User: The target is anthocyanidin 3-O-glucosyltransferase from Prunus, possibly just one domain of it. What is the site like?

Advisor: It spans helices, strands and loops. Aromatic residues such as phenylalanine and tryptophan lie among serines, glycines and a few charged side chains.

User: Here is the target sequence: MVGNPKPQTHHVAVLAFPFGSHSSALLDVVLKLAPASPHVLFSFFTTSRANTSLLSKVSPSSFHNVEPHDVADGLPEGFVPSANFEEAIGLFLKAAPGNFMTGLKNAEAATGLKVRCLVTDAFFWFGGDMSEEIKVPWVPVWTSGPRSLLVHVETDFMRERVGTVTGKQSISFNCIL

The starting design is a 63-residue minibinder: DEDDEFDRAMLKILYRISRNGPGDFDLSEDVDIRSPEFQEALLRFAKRHGLEDLVKPLLERFR

A model of the two together, with the target as the first chain:
Amino acid sequence: MVGNPKPQTHHVAVLAFPFGSHSSALLDVVLKLAPASPHVLFSFFTTSRANTSLLSKVSPSSFHNVEPHDVADGLPEGFVPSANFEEAIGLFLKAAPGNFMTGLKNAEAATGLKVRCLVTDAFFWFGGDMSEEIKVPWVPVWTSGPRSLLVHVETDFMRERVGTVTGKQSISFNCIL
Amino acid sequence: DEDDEFDRAMLKILYRISRNGPGDFDLSEDVDIRSPEFQEALLRFAKRHGLEDLVKPLLERFR
């Protein structure tokens, strides 16, 4: 390899809700943080279906420090989510704490970098318990559309550093650095 | 809003989780998201998990 990118020294796990516009909104936040934080590896966890859809719109070569990871969706084979989205969400959430933890541990093993900060969709009630278990700060983000993201994501620490990514944004800078 | 159905469904699921735990909840149960009981329980759950400031505006949107 002719040139090596600067090594990542910090690892941030990002857990995205795969229904509606939630995963794309959270990915937008990550894609604005990643260029400003080149020493940070962002592992982006959501379902295979959501990741496939998101990656069809984003060039992977643009962001060397953002890596998608597929987690199991908890749905039985042949399940049709569009027919009963409440059931699909419920089945996903029932399995989600275990499936995300497994994905996180696999990403730590593959990279050799312990997760230092846990960023999650705010719908993931288990994020606080998970962050306490792995002993890292937790940053919940409400991502129910672009307008809602502007209302629910706000950081006093990050306003001048990254600019206002989606309007007022509140993200702990220390947990990313 | 295109996410309103998902957000409403998610609030109902969080309420069921707050009552019955995350591993054993019944999705067939009807839930009235406008009831005082729903709003009080979900806000208590959100506060317990550090999510009150994120959940409150959503509850007001669907009153």

Advisor: Every structure and binding effect discussed here is a prediction, and nothing has been measured. Mutations are always in the binder, and each step is compared with the running best.

User: The first step is D7F. D7, in helix 1, hydrogen-bonds to the target's S144. What happens?

Advisor: It ranks lower, and the binder has no reliable placement. Phenylalanine cannot make that hydrogen bond, which may be the cost.

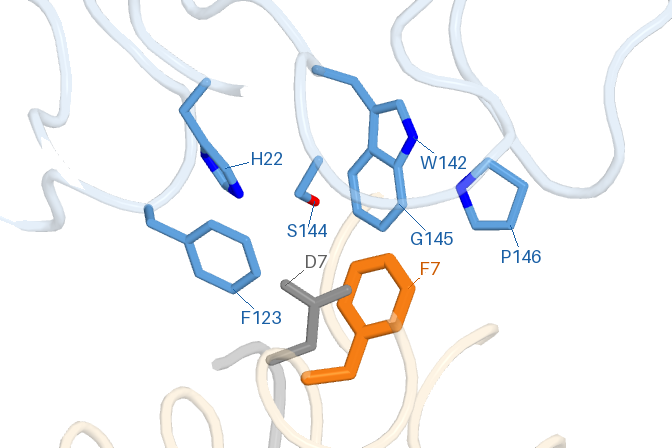
D7F near the target's H22, F123 and S144, with the old side chain gray, the new one orange and target residues blue. The close-ups each come from a single predicted structure, whose polar contacts are dashed; some don't hold up in repeat predictions, and the text doesn't count them.

User: What about L51M in helix 3? The leucine rests against the target's A122, W125, W138 and P140.

Advisor: The variant is a poorer predicted binder. Its position is uncertain, so contacts cannot explain why this conservative swap falls short.

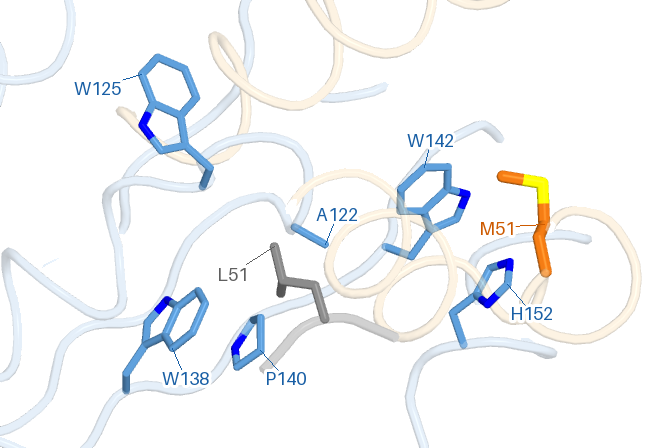
L51M, overlaid on the earlier pose, near the target's A122, W125 and W138.

User: And L27N? This loop leucine leans on the target's E86.

Advisor: The calculation disfavors it and finds no dependable binding mode. Asparagine may offer too little nonpolar surface to cover the glutamate's carbon chain.

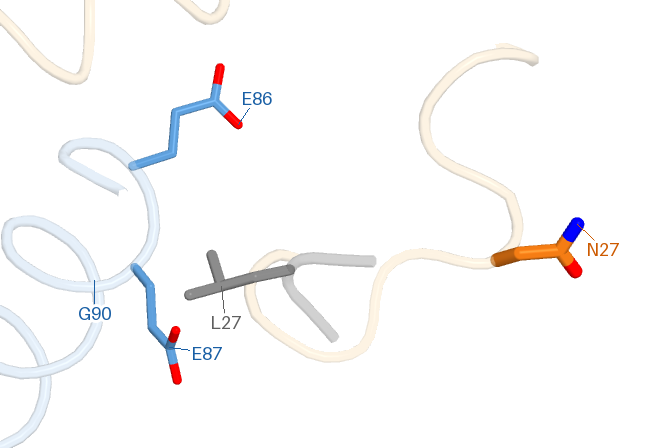
L27N, overlaid on the earlier pose, beside the target's E86, E87 and G90.

User: Next is D3N/D7G/M10F/D53H. D3 and D7 hydrogen-bond to the target's S21 and S144 respectively, M10 meets its F17 and F123, and D53 has no lasting partner.

Advisor: The set is inferior by the score, with no trustworthy pose. Glycine removes a hydrogen-bonding side chain and can loosen a helix, but no single mutation can be blamed.

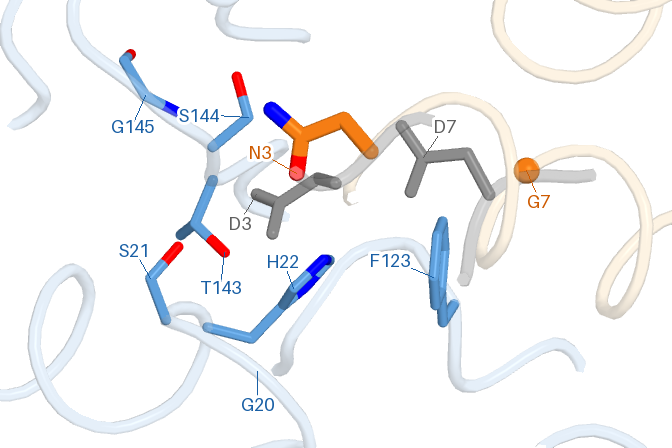
D3N/D7G near the target's S21, H22 and S144.

User: How about D7A/F25L/L51V/L58F? D7 and L51 sit as before, F25 in the loop covers the target's G90, and L58 in helix 3 touches its W142.

Advisor: This is predicted to bind more weakly, and its placement is unresolved. Position 7 again loses its polar group, though the other mutations could matter as much.

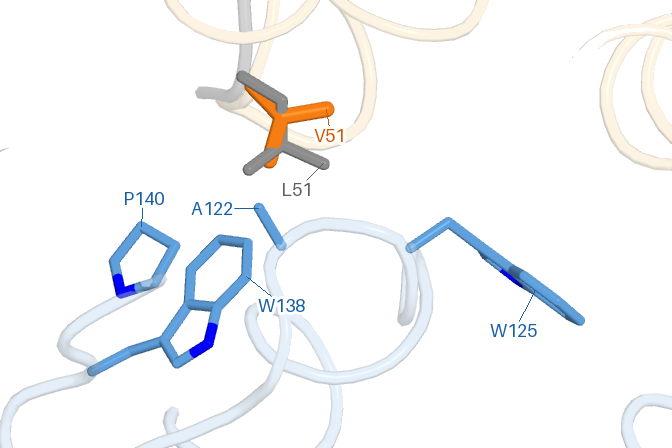
L51V among the target's A122, W125, W138 and P140.

User: Then E5D/A9D/M10Q/L54Q? E5 has no regular partner, A9 touches the target's F85, M10 its F17 and F123, and L54 its A122 and P140.

Advisor: It ranks lower, without a convincing pose. Putting polar groups against hydrophobic surface is a plausible collective cause.

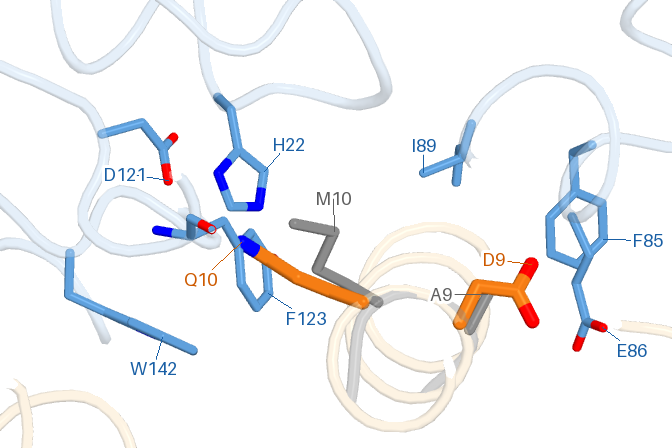
M10Q/A9D, overlaid on the earlier pose, near the target's F85, E86 and F123.

User: What does R61A do? R61, in helix 3, makes no persistent contact with the target.

Advisor: The ranking is about level, so the starting design stays. Alanine finds no partner either, suggesting this side chain contributes little here.

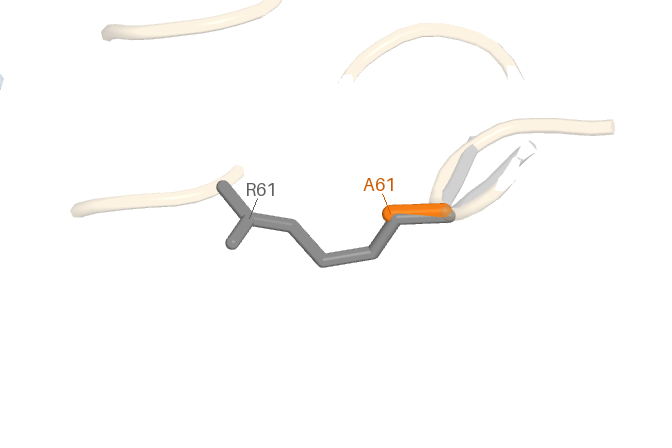
R61A, with the old binder overlaid on the new pose and no target residue near enough to draw.

User: And A9W/L58Y, where A9 touches the target's F85 and L58 its W142?

Advisor: The pair is disfavored by the calculation, and no clear pose emerges. Either larger ring might crowd the interface.

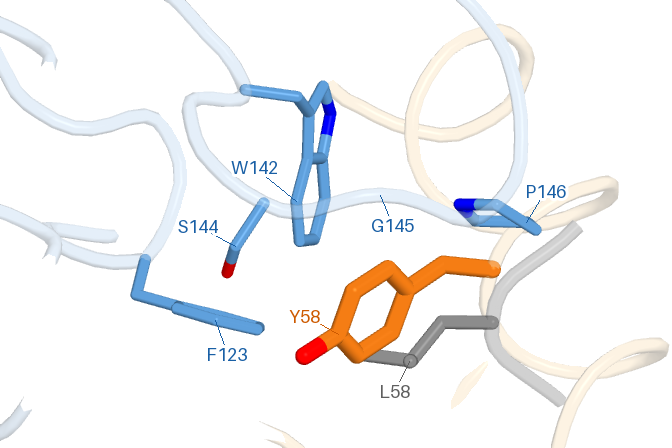
L58Y near the target's F123, W142 and S144.

User: What about E5R? This helix 1 glutamate has no stable target contact.

Advisor: It makes a poorer predicted binder, with uncertain placement. Contacts offer no explanation, though reversing a charge near a helix's N-terminus can destabilize it.

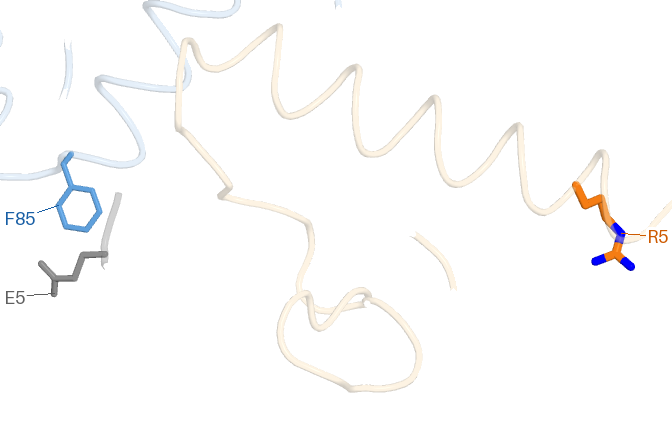
E5R, overlaid on the earlier pose, near the target's F85.

User: Now L27K, replacing the leucine against the target's E86?

Advisor: It is inferior by the score and cannot be placed reliably. Lysine could in principle pair with glutamate, but this result and L27N together suggest a preference for nonpolar packing.

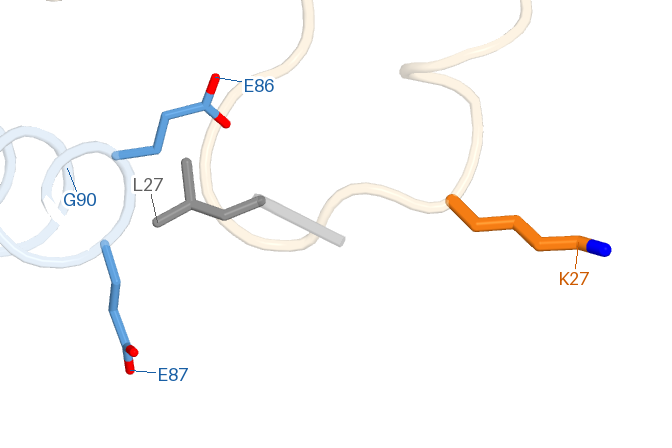
L27K, overlaid on the earlier pose, beside the target's E86 and E87.

User: And F25W, at the loop residue covering the target's G90?

Advisor: Predicted binding is essentially unchanged, and the starting design remains the running best. Tryptophan keeps G90 and reaches the target's E86, so there seems to be room for a larger ring but little reward.

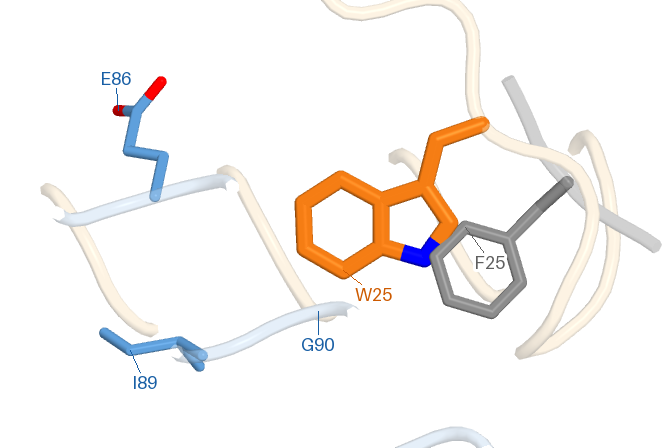
F25W beside the target's E86, I89 and G90.

User: Next is K47E/H49Y in helix 2. K47 has no consistent partner, while H49 lies against the target's W125.

Advisor: The pair ranks far higher and becomes the running best. Y49 stays on W125, and E47 still has no partner. The binder's F25 gains packing and a backbone hydrogen bond with the target's K94, while L51 and L54 leave its P140. Tyrosine's broader ring may suit W125 better, but the charge reversal could also contribute.

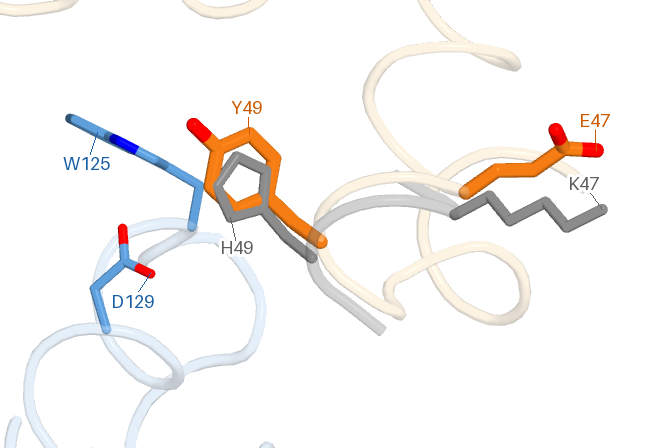
H49Y/K47E near the target's W125 and D129.

User: What about F6I in helix 1? F6 currently touches the target's F19, G20, F85 and I89.

Advisor: It is predicted to bind more tightly and is carried forward. Isoleucine sits against the target's F17, F19 and F85, and the binder's E2 now reaches F85. A smaller, branched hydrophobic group may fit better among these rings.

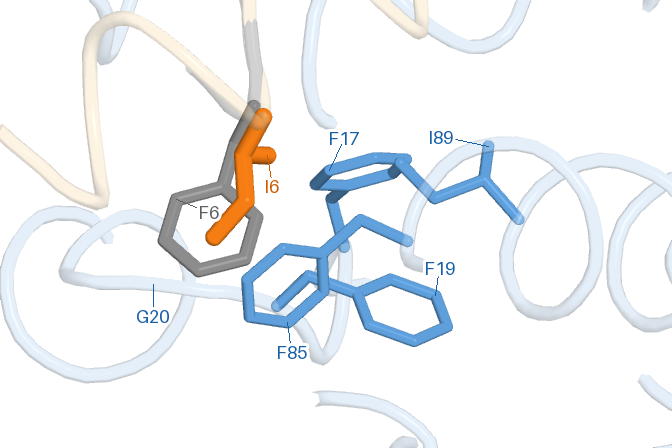
F6I among the target's F17, F19 and F85.

User: And M10F by itself? M10 now contacts the target's F17, L93 and F123.

Advisor: The calculation favors it, giving a new running best. F10 keeps the same partners, the binder's L14 gains the target's W125, and I6 lets go of F17. A rigid ring probably fills this aromatic patch better than flexible methionine. Its earlier appearance in a lower-ranked set was thus a poor guide to its effect here.

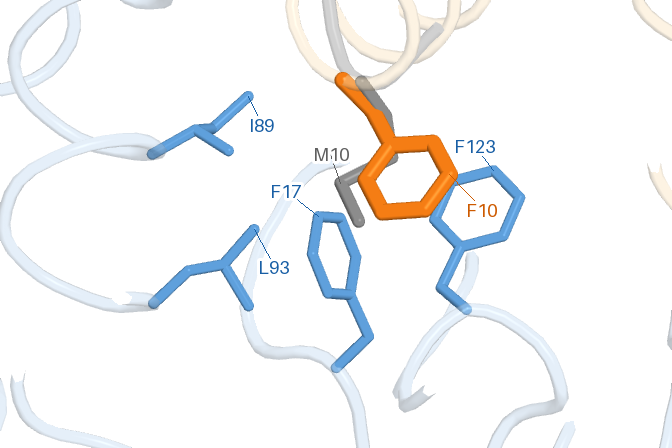
M10F beside the target's F17, L93 and F123.

User: How does I6H/D7N fare? I6 touches the target's F19 and F85, while D7 hydrogen-bonds to its H22 and rests on its F123.

Advisor: This variant is a poorer predicted binder and is dropped. N7 retains those contacts, but H6 trades F85 for the target's G20 and I89, and the binder's F10 loses F17. Polar histidine may disturb the hydrophobic cluster, although losing D7's charge could also matter.

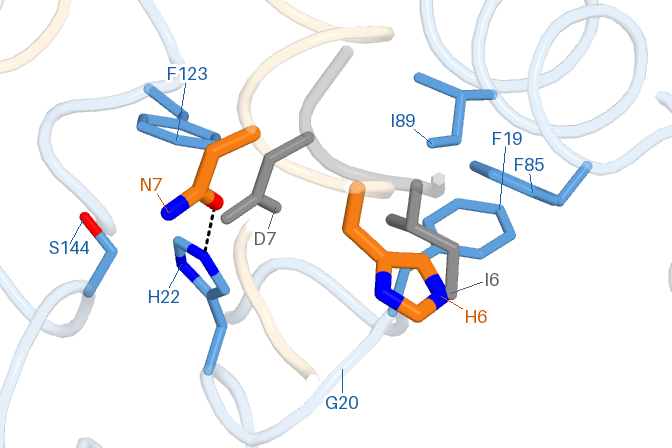
I6H/D7N near the target's F19, H22, F85 and F123.

User: Next is R8E/N20Q/F25Y/L51Q. R8 and N20 in helix 1 lack regular partners. F25 lies on the target's G90 and K94, with a backbone hydrogen bond to K94, and L51 touches its W125.

Advisor: The combination is superior by the score and takes over as the running best. Y25 keeps the old contacts and adds hydrogen bonds to the backbone of G90 and K94. Q51 both rests on W125 and hydrogen-bonds to its backbone, while E8 and Q20 remain unpartnered. Adding polar bonds without sacrificing that packing may explain the gain, but no mutation is isolated.

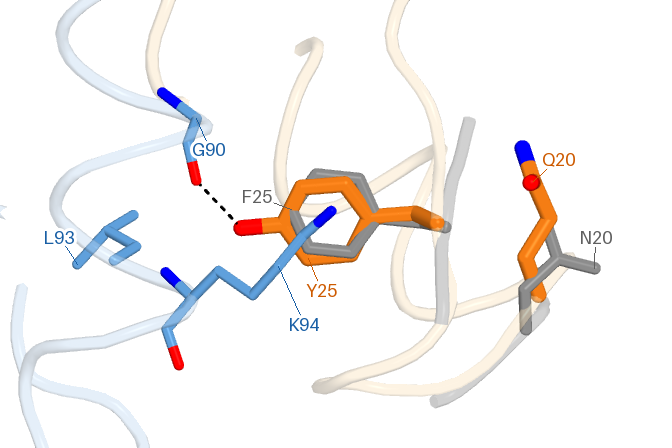
F25Y/N20Q near the target's G90, L93 and K94.

User: What about E2R/F45K? E2 touches the target's F85, and F45 in helix 2 lies against its W125.

Advisor: It ranks far lower and is discarded. R2 still touches F85, but K45 loses W125. The binder's Y49 also leaves W125, Q51 loses its hydrogen bond there, and F10 loses the target's F17. Disrupted packing around W125 is the likelier cause, though E2R may contribute.

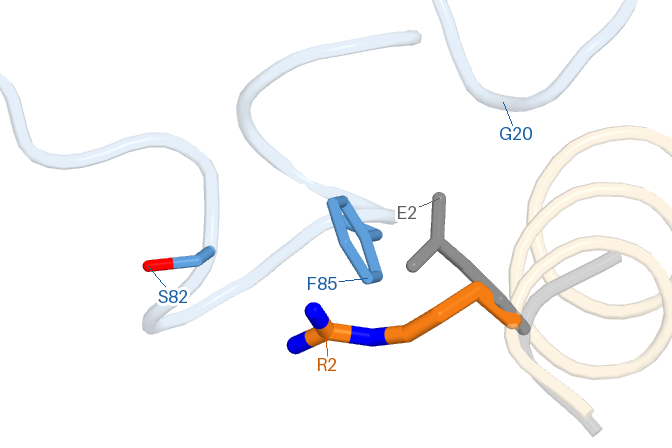
E2R near the target's G20, S82 and F85.

User: Which design is best overall?

Advisor: The one carrying F6I/R8E/M10F/N20Q/F25Y/K47E/H49Y/L51Q. It ranks far higher than the start, and its modelled interface is confident.

Its sequence is: DEDDEIDEAFLKILYRISRQGPGDYDLSEDVDIRSPEFQEALLRFAERYGQEDLVKPLLERFR

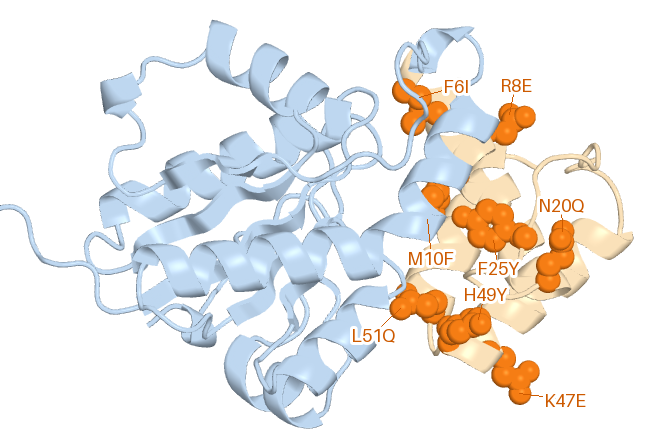
The final complex, with the target pale blue, the binder pale orange and side chains that differ from the start as orange spheres.

User: So what does this target want from a binder?

Advisor: The predictions favor hydrophobic side chains along helix 1: isoleucine at 6 against the target's F19 and F85, and phenylalanine at 10 against its F17, L93 and F123. These preferences are the clearest, since each comes from a single mutation. They also favor keeping D7, which hydrogen-bonds to the target's H22 and S144.

The target's W125 is another anchor, surrounded by the binder's L14, I17, P22, F45, Y49 and Q51. Aromatic rings at 45 and 49 appear to suit it, as do side chains at 25 and 51 that both pack and bond to target backbone, though that evidence comes from combined mutations.

The predictions argue against asparagine or lysine at 27, methionine at 51, arginine at 5 and phenylalanine at 7. More tentatively, they disfavor polar groups at 6 and 10, bulky rings at 9 and 58, and lysine at 45.